Student: The target is a DUF5619 domain-containing protein from Desulfosarcinaceae.

Target sequence: MAELQTTSTEYTRDTVKMTVEDATLDLNEARAMAKAKARDMDSNAMMLSYHSGKTGEFWPNYECGGSGRPPWLVFAESRGYNLKIDINNGDYEFFYLRF

Starting antibody Fv, numbered sequentially along each chain: VH: QVQLVQSGAEVKKPGASVKVSCKASGYTFYDTVLHWVRQAPGQGLEWVGWILLDRHIAFYAQKFRGRVTMTRDTSISTAYMELSRLRSDDTAVYYCARLWPNRGQRNKFYWGRGTLVTVSS VL: QAVLTQPPSVSGAPGQRVTISCTGSSSNIKGLTSFHWYQQLPGTAPKLLIYGNYRRSSGVPDRFSGSKSGTSASLAITGLQAEDEADYYCQSWDFSQGDKVFGGGTQLTVL

Folding the sequences together gives this model.
């Protein structure tokens, strides 16, 4: 059996939950907060996708056929996301890649 | 009972600064958003900004960026809004507000009674 | 141009239905943002009445309802009562400025 050795900096796939106690929190405010948190954890963190559980809005707006799975999640998985920031229990979900 | 208690009325000259305080009583001062909203006499509402009390993250309306600073002192459960380089059209009642939806039994929507800031020469 | 346009005033008799419109400028308001409504009784601080387009704040009777169509919103009040006489403001998000924005307000008179 051949041993395949790959060396990389690997993050485990983490979820950070935040509660923001405000009835009028907008997606753009939530996105700015998620970015600040992700960059505090890794200054080079990059957003791959997002979803609003409040409105159903998501980005990137691409629909890959066949699976029935959420397109924002499929996209983030295909790009190897390793950080999810979940604001208010699914109201706003942001998927990040840390390096 | 939860209240937001604001500092008293201020009279300022153009070019000065004002710092309005908003003190939470009861169990409300924790990781929440505090809004600042103003209303000039006889006019409508205008959003100034908000601060996330736990993390010192603030959003300011574009109109006030560079002139407004929102801060807090957790040891005395007090938030502050400071507005500099005051003009006569900054004359308004300044409200602090907590707009938490009632998802639990602890939080309700609360407004301070407002702080009148008068800017005149 | 106003970002959120409301009629300056509306009126109705007790028991009637009134609606208050909030028309968003398409340059500033996108169809996926939420609308919120505030009531301001004379001489008092505003109160959040409706949030997230249609959700009533605690203690708000169900004769108050909110709705949204595209970049515009509407507040409906049925069974109009004298205590409903107040100023009403809509609020949303201005994507051009990156700000929360209020409409100019609507004075409701109960005849």
């Amino acid at each position: 059996m051949a041993e395949l050795q790959t060396t990389s900096t690997e993050y485990t796939r983490d979820t950070v939950k935040m509660t923001v106690e405000d009835a009028t929190l907008d997606l753009n405010e939530a996105r700015a907060m998620a970015k600040a948190k992700a960059r505090d954890m890794d200054s080079n963190a990059m957003m791959l996708s997002y979803h609003s559980g409040k409105t159903g809005e998501f980005w990137p707006n691409y629909e890959c056929g066949g699976s029935g799975r959420p397109p924002w999640l499929v996209f983030a998985e295909s790009r190897g996301y390793n950080l999810k920031i979940d604001i208010n229990n699914g109201d706003y979900e942001f998927f990040y890649l840390r390096f | 009972q939860v209240q937001l208690v604001q500092s008293g009325a201020e009279v300022k000259k153009p070019g000065a600064s004002v710092k309005v305080s908003c003190k939470a009583s009861g169990y409300t001062f924790y990781d929440t958003v505090l809004h600042w909203v103003r209303q000039a006499p006889g006019q409508g509402l205008e959003w100034v900004g908000w601060i996330l009390l736990d993390r010192h993250i603030a959003f300011y309306a574009q109109k006030f960026r560079g002139r407004v600073t929102m801060t807090r002192d957790t040891s005395i459960s007090t938030a502050y809004m400071e507005l500099s380089r005051l003009r006569s059209d900054d004359t308004a009642v300044y409200y602090c507000a907590r707009l938490w939806p009632n998802r639990g039994q602890r939080n309700k929507f609360y407004w301070g009674r407002g702080t009148l800031v008068t800017v005149s020469s | 141009q106003a970002v959120l346009t409301q009629p300056p005033s509306v009126s109705g008799a007790p028991g009637q239905r009134v609606t208050i419109s909030c028309t968003g400028s398409s340059s500033n308001i996108k169809g996926l943002t939420s609308f919120h409504w505030y009531q301001q009784l004379p001489g008092t601080a505003p109160k959040l009445l409706i949030y997230g387009n249609y959700r009533r704040s605690s203690g708000v009777p169900d004769r108050f309802s909110g709705s949204k169509s595209g970049t515009s919103a509407s507040l409906a009040i049925t069974g109009l009562q004298a205590e409903d006489e107040a100023d009403y403001y809509c609020q949303s998000w201005d994507f051009s400025q990156g700000d929360k924005v209020f409409g100019g307000g609507t004075q409701l008179t109960v005849l």

Tutor: All structures and binding outcomes here are computed predictions, not measurements.

Student: What does H:V33N/L:L32Y, in the heavy (H:) and light (L:) chains, do?

Tutor: It is predicted to weaken binding greatly relative to the starting design, our reference. H:V33 rests against target D22 and L:L32 against target E57 (unprefixed residues are always the target's). The mutant cannot be placed reliably, so its contacts are unknown.

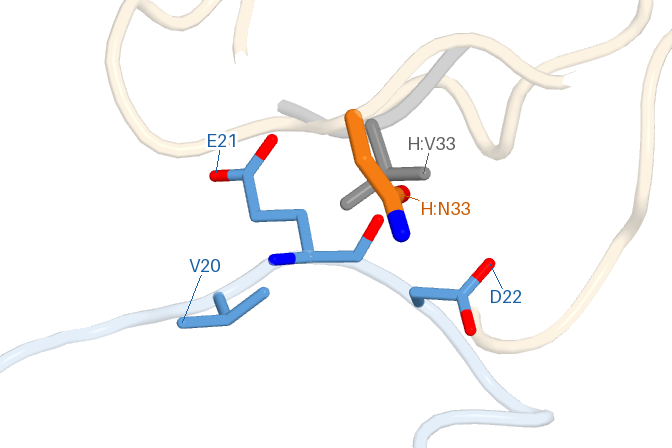
H:V33N is overlaid on the reference pose, with the old side chain gray, the new one orange, and target V20, E21 and D22 blue. These views use one predicted model apiece and draw its polar contacts as dashes; the description keeps to bonds found in a majority of the models.

Student: And H:V33Y/L:Y51E?

Tutor: This pair is predicted to be very damaging, with no dependable bound structure. Tyrosine may be too large for the valine's place beside D22, while glutamate replaces a ring lying against A23 with a negative charge near an acidic loop.

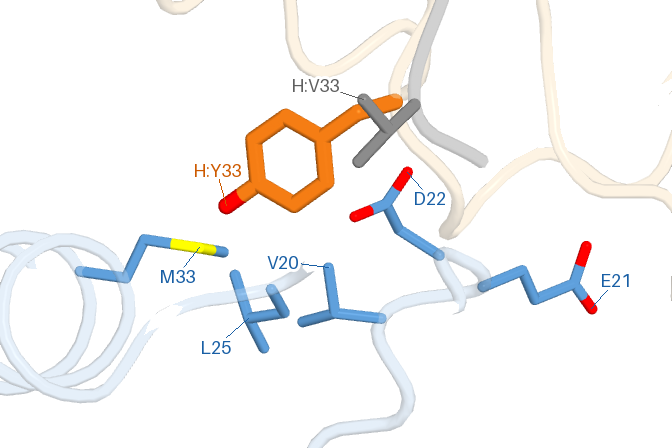
H:V33Y is superimposed on the reference pose near V20, D22 and M33.

Student: How does L:L32N/L:W93Y fare?

Tutor: It is predicted to diminish binding. L:N32 hydrogen-bonds to E57 where leucine packed, and L:Y93 still meets D26, N28 and E29. However, packing is lost between H:H35 and D22 and between H:F59 and E29, which may outweigh the new bond.

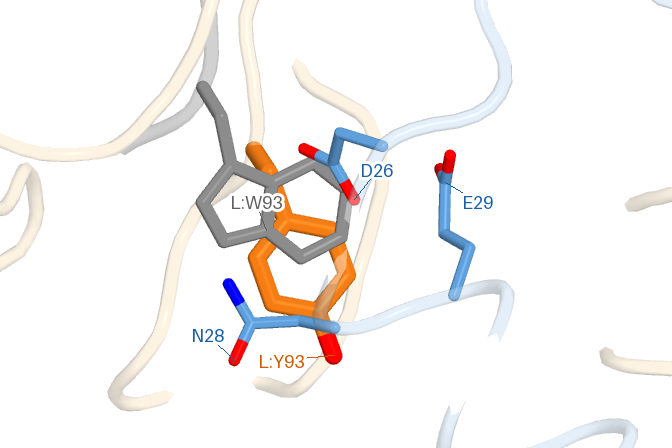
L:W93Y is shown with D26, N28 and E29.

Student: What about H:Y30N/H:V33Y/L:L32S?

Tutor: The combination is predicted to be severely harmful, and no trustworthy pose emerges. H:Y30 only grazes E21 in the reference, so I suspect the tyrosine beside D22, though removing the leucine against E57 could contribute.

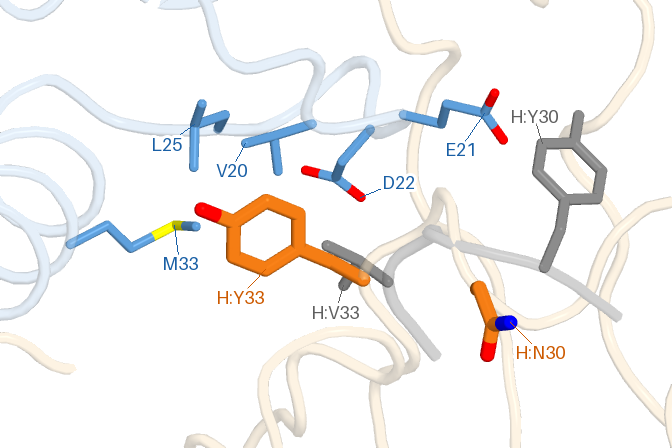
H:V33Y and H:Y30N are laid onto the reference pose near V20, E21 and D22.

Student: And H:Y30E/H:W50L/L:Y51L?

Tutor: Binding is predicted to weaken sharply, leaving the placement uncertain. H:W50 hydrogen-bonds to E29 and covers E29 and M33 on a target helix. Leucine has neither its donor nor its broad ring, a plausible cause that cannot be separated from the other two mutations.

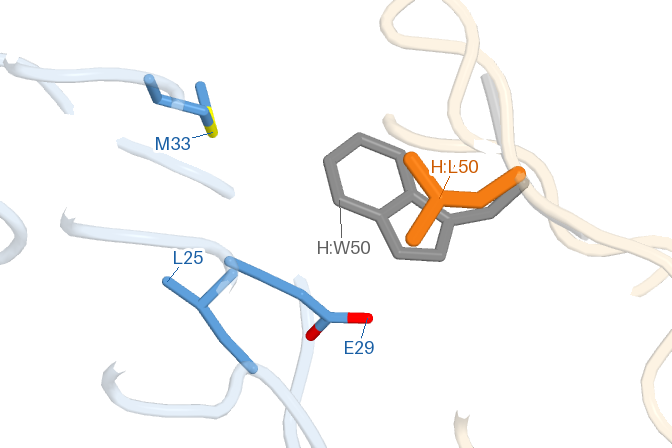
H:W50L is overlaid on the reference pose beside L25, E29 and M33.

Student: What happens with H:V33L/H:N102R?

Tutor: This mutant is predicted to strengthen binding and becomes the reference. H:L33 keeps the D22 contact and reaches the hydrophobic V20 and M33, although H:R98 loses its salt bridge to E21. Neither residue at H:102 contacts the target consistently here, so leucine's longer reach is the likelier explanation, though it is not isolated.

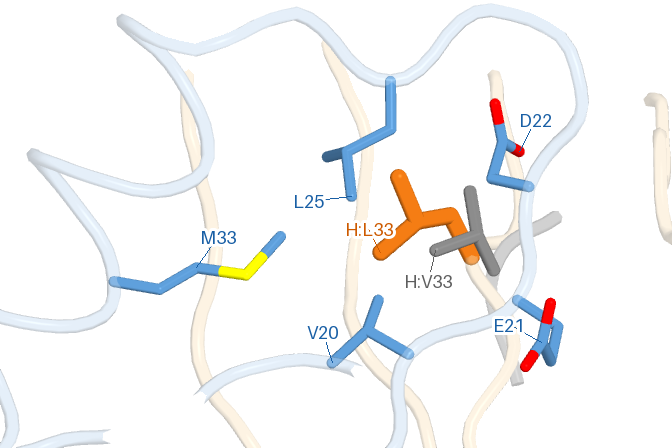
H:V33L is shown among V20, D22, L25 and M33.

Student: How about H:D31R/H:L33Y/L:Q91R?

Tutor: It is predicted to be highly deleterious and has no reliable pose. In the reference, H:D31 touches T19 and bonds to the E21 backbone, while L:Q91 brushes T24. Every mutant with tyrosine at H:33 fares this way, suggesting limited room among V20, D22 and M33.

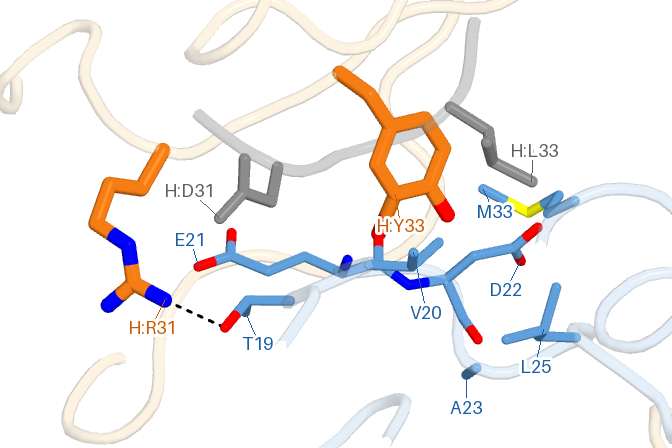
H:L33Y and H:D31R appear with T19, V20, E21, D22 and M33.

Student: What does H:T32Y/H:L52Y do?

Tutor: The pair is predicted to be harmful. H:Y32 presses on E21, which threonine only skimmed. H:Y52 keeps leucine's V20 contact, adding M18, M33 and a hydrogen bond to the T19 backbone. Those gains may be offset as H:D31 parts from T19 and H:R55 from M18.

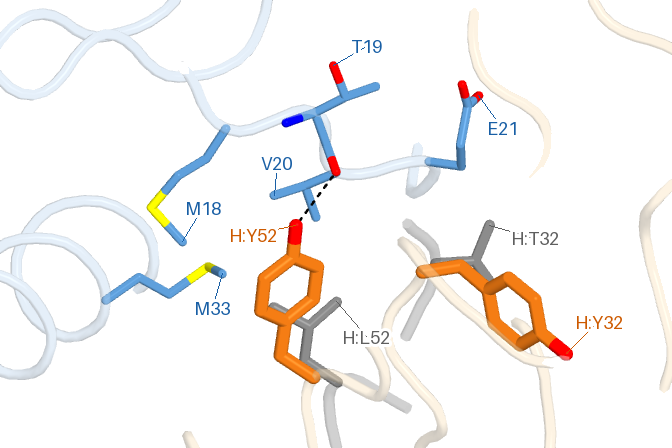
H:L52Y and H:T32Y are drawn with M18, T19, V20, E21 and M33.

Student: And H:L52Y/L:G31A?

Tutor: This pairing is predicted to be beneficial, and both mutations enter the reference. H:Y52 makes the same contacts, its ring suiting the hydrophobic patch and its hydroxyl suiting exposed backbone, while H:R55 again leaves M18. L:A31 has no consistent target contact. I infer that H:Y52 helps and H:T32Y burdens the previous mutant, though an indirect benefit from alanine is possible.

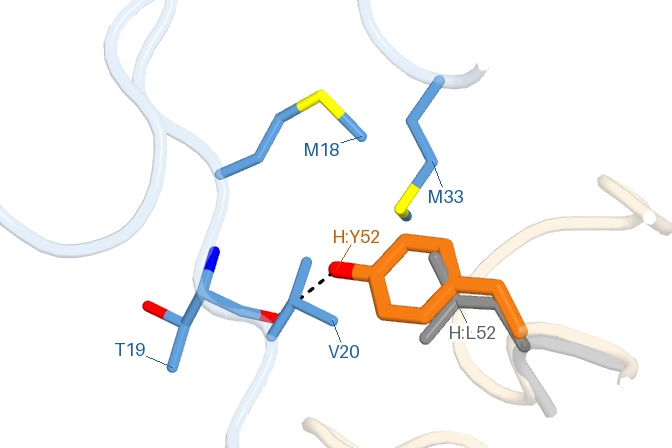
H:L52Y is shown beside M18, T19, V20 and M33.

Student: What comes of H:D31L/H:H35N?

Tutor: It is predicted to diminish binding. H:L31 keeps the backbone bond to E21 but packs there instead of on T19. H:N35 preserves the hydrogen bond to D22, and H:R98 regains its E21 salt bridge. These contacts do not readily explain the decline.

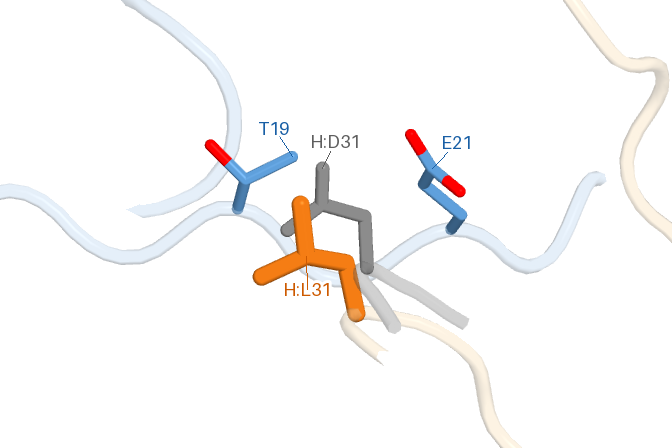
H:D31L appears with T19 and E21.

Student: And H:Y52I/H:R55N/H:F109T?

Tutor: Together they are predicted to be very damaging. H:I52 retains only M33, giving up M18, V20 and the T19 bond. H:N55 escapes the like charge of K37 but scarcely reaches M18, and H:T109 loses phenylalanine's contact with A23. Hydrogen bonds from H:D31 and H:T32 to the E21 backbone also vanish, suggesting a looser hold on the whole loop.

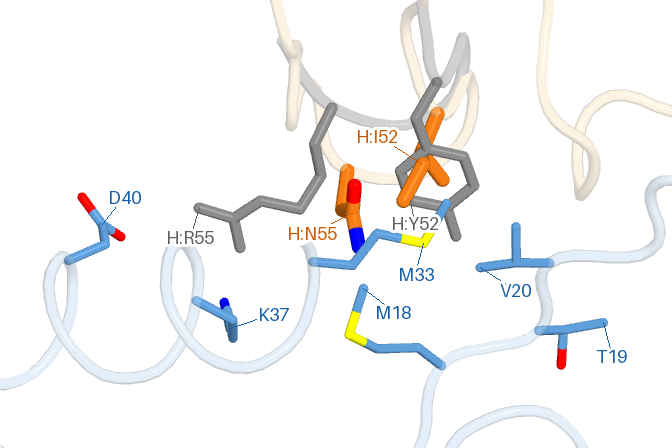
H:Y52I and H:R55N are shown with M18, T19, V20, M33 and K37.

Student: How does H:L33Q/H:F109Y/L:Y51I do?

Tutor: It is predicted to weaken binding greatly, and its pose is unresolved. Glutamine puts a polar amide where leucine meets V20 and M33, probably a poor match. The other mutations both alter rings that touch A23, so the blame may be shared.

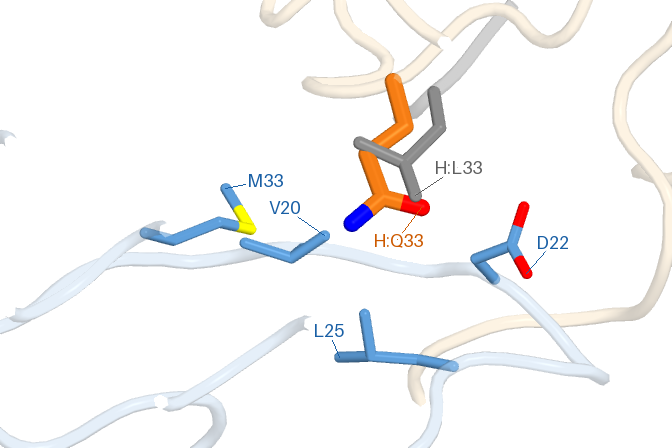
H:L33Q is superimposed on the reference pose near V20, D22 and M33.

Student: What about H:L99R/H:F109H?

Tutor: This mutant is predicted to be strongly deleterious. H:R99 gains a salt bridge to E29 and a hydrogen bond to T24, but loses leucine's backbone bond to A23. H:H109 also lets go of A23. The antibody shifts, breaking the bonds from H:H35 to D22 and H:W50 to E29. Accommodating arginine may cost more than its charge pairing returns.

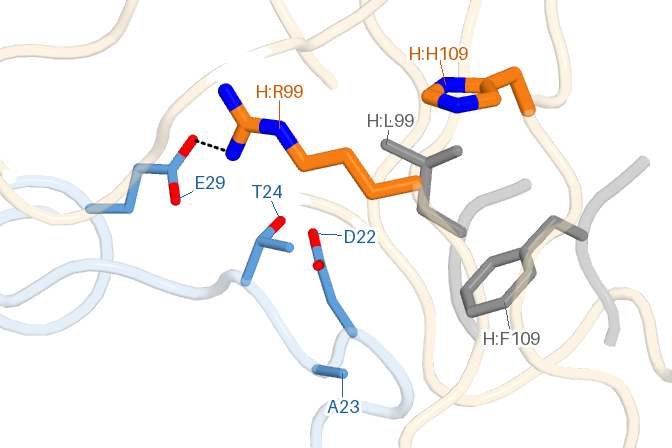
H:L99R and H:F109H are drawn with D22, A23, T24 and E29.

Student: And H:W100V/L:T33S/L:K100R?

Tutor: These mutations are predicted to boost binding and join the reference. Where tryptophan leaned on E21, H:V100 sits against A23 and takes over the backbone bond from H:L99. L:R100 keeps lysine's T24 hydrogen bonds and E29 salt bridge, with its packing moving from E29 to T24. L:S33 drops a faint D26 contact, and H:L33 loses M33. A closer fit around A23 and T24 may explain the gain, but no single mutation can be credited.

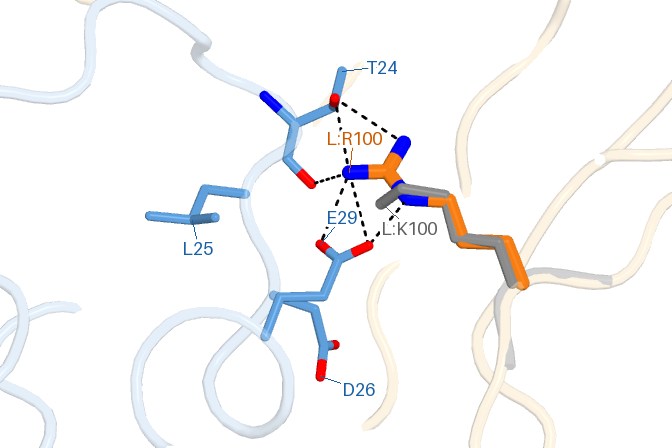
L:K100R is shown with T24, L25, D26 and E29.

Student: What does H:I57L/H:P101S/L:L32G do?

Tutor: It is predicted to be neutral, so the reference stays. H:L57 covers M33 and A36 as isoleucine does, H:S101 meets A23 more fully than proline, and L:G32 gives up E57. Other gains at A23 may balance losses at A32 and T24.

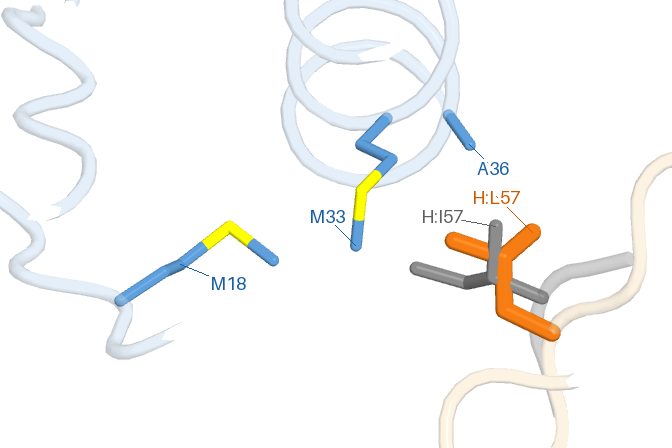
H:I57L appears beside M18, M33 and A36.

Student: And H:L53P/H:I57L?

Tutor: The pair is predicted to be tolerated, without improving on the reference. H:53 has no stable target contact either way, and H:L57 again preserves the helix packing, although H:T32 loses its bond to E21.

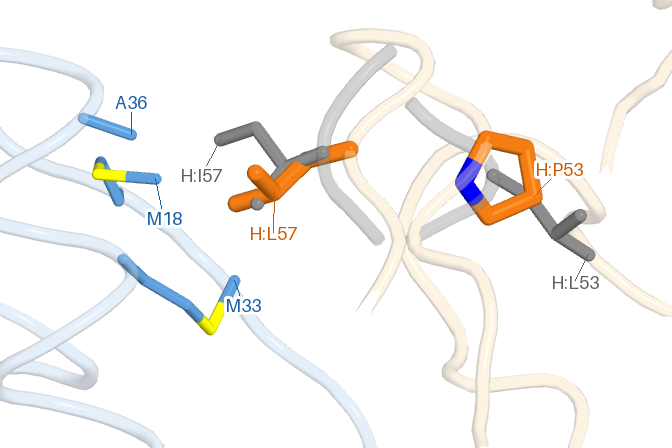
H:I57L and H:L53P are shown with M18, M33 and A36.

Student: How about H:T32Y/H:R55D/L:F35V?

Tutor: It is predicted to be harmful. H:D55 turns a like-charge encounter with K37 into a salt bridge, but H:Y32 forfeits threonine's packing and hydrogen bond at E21. L:35 stays out of steady contact, and L:L32 loses E57. Tyrosine at H:32 is again a suspect, and the salt bridge's own value remains unknown.

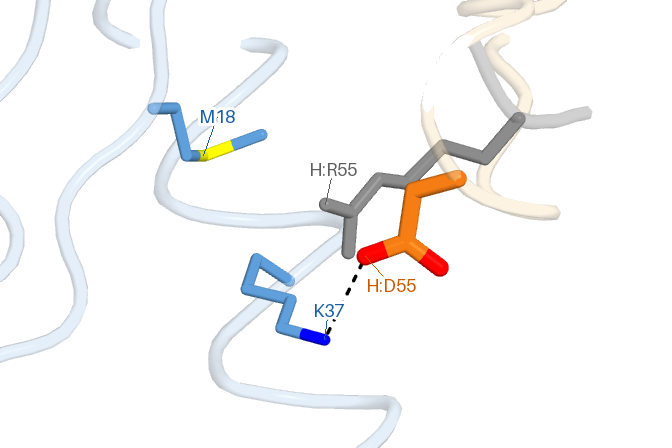
H:R55D is drawn with M18 and K37.

Student: What happens with L:F95N/L:G98V?

Tutor: This mutant is predicted to be harmless but no better, and is not carried forward. Either residue at L:95 just brushes N28, and L:98 has no lasting contact. H:L33 regains M33 without evident benefit.

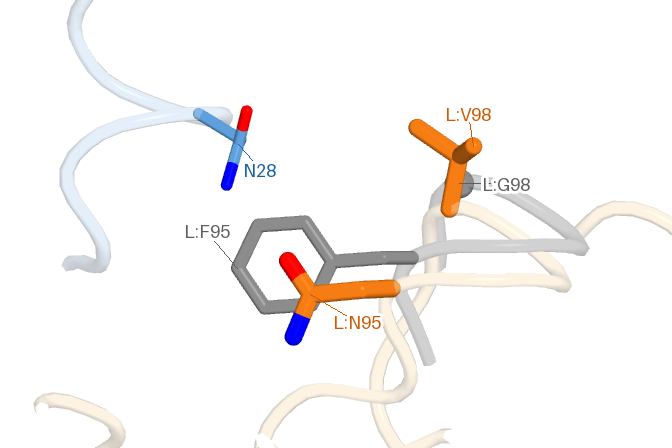
L:F95N and L:G98V are shown with N28.

Student: Which design is best overall?

Tutor: The one carrying H:V33L/H:L52Y/H:W100V/H:N102R and L:G31A/L:T33S/L:K100R, predicted to bind far better than the start. In its confidently modelled interface, H:R102 now contacts E21 and N88 and forms a salt bridge with D91.

Its sequence is: VH: QVQLVQSGAEVKKPGASVKVSCKASGYTFYDTLLHWVRQAPGQGLEWVGWIYLDRHIAFYAQKFRGRVTMTRDTSISTAYMELSRLRSDDTAVYYCARLVPRRGQRNKFYWGRGTLVTVSS VL: QAVLTQPPSVSGAPGQRVTISCTGSSSNIKALSSFHWYQQLPGTAPKLLIYGNYRRSSGVPDRFSGSKSGTSASLAITGLQAEDEADYYCQSWDFSQGDRVFGGGTQLTVL

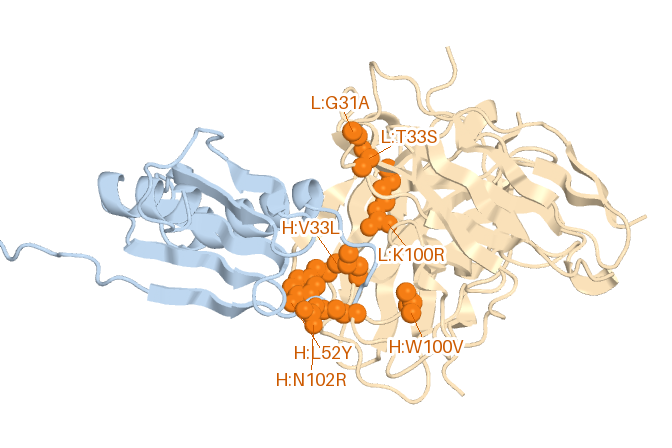
The final complex shows the target in pale blue and the binder in pale orange, with side chains that differ from the start as orange spheres.

Student: So what does this target want from a binder?

Tutor: The predictions favor a hydrogen-bonded grip on the loop from T19 to T24, much of it on the backbone. H:Y52 holds T19, H:D31 and H:T32 hold E21, H:H35 holds D22, H:V100 holds A23, and L:R100 holds T24. They also favor a medium aliphatic residue at H:33 and tyrosine at H:52 around V20, with isoleucine or leucine at H:57 against M33 and A36. The tryptophans H:W50 and L:W93 cover E29, while positive side chains at L:100 and H:102 pair with E29 and D91.

Since the mutations come in groups, single-position preferences are inferences. The predictions argue against tyrosine or polar amides at H:33, tyrosine at H:32, and arginine at H:99, and they suggest keeping the rings at H:50 and L:51. They do not favor new salt bridges that come with the loss of existing hydrogen bonds to the target loop.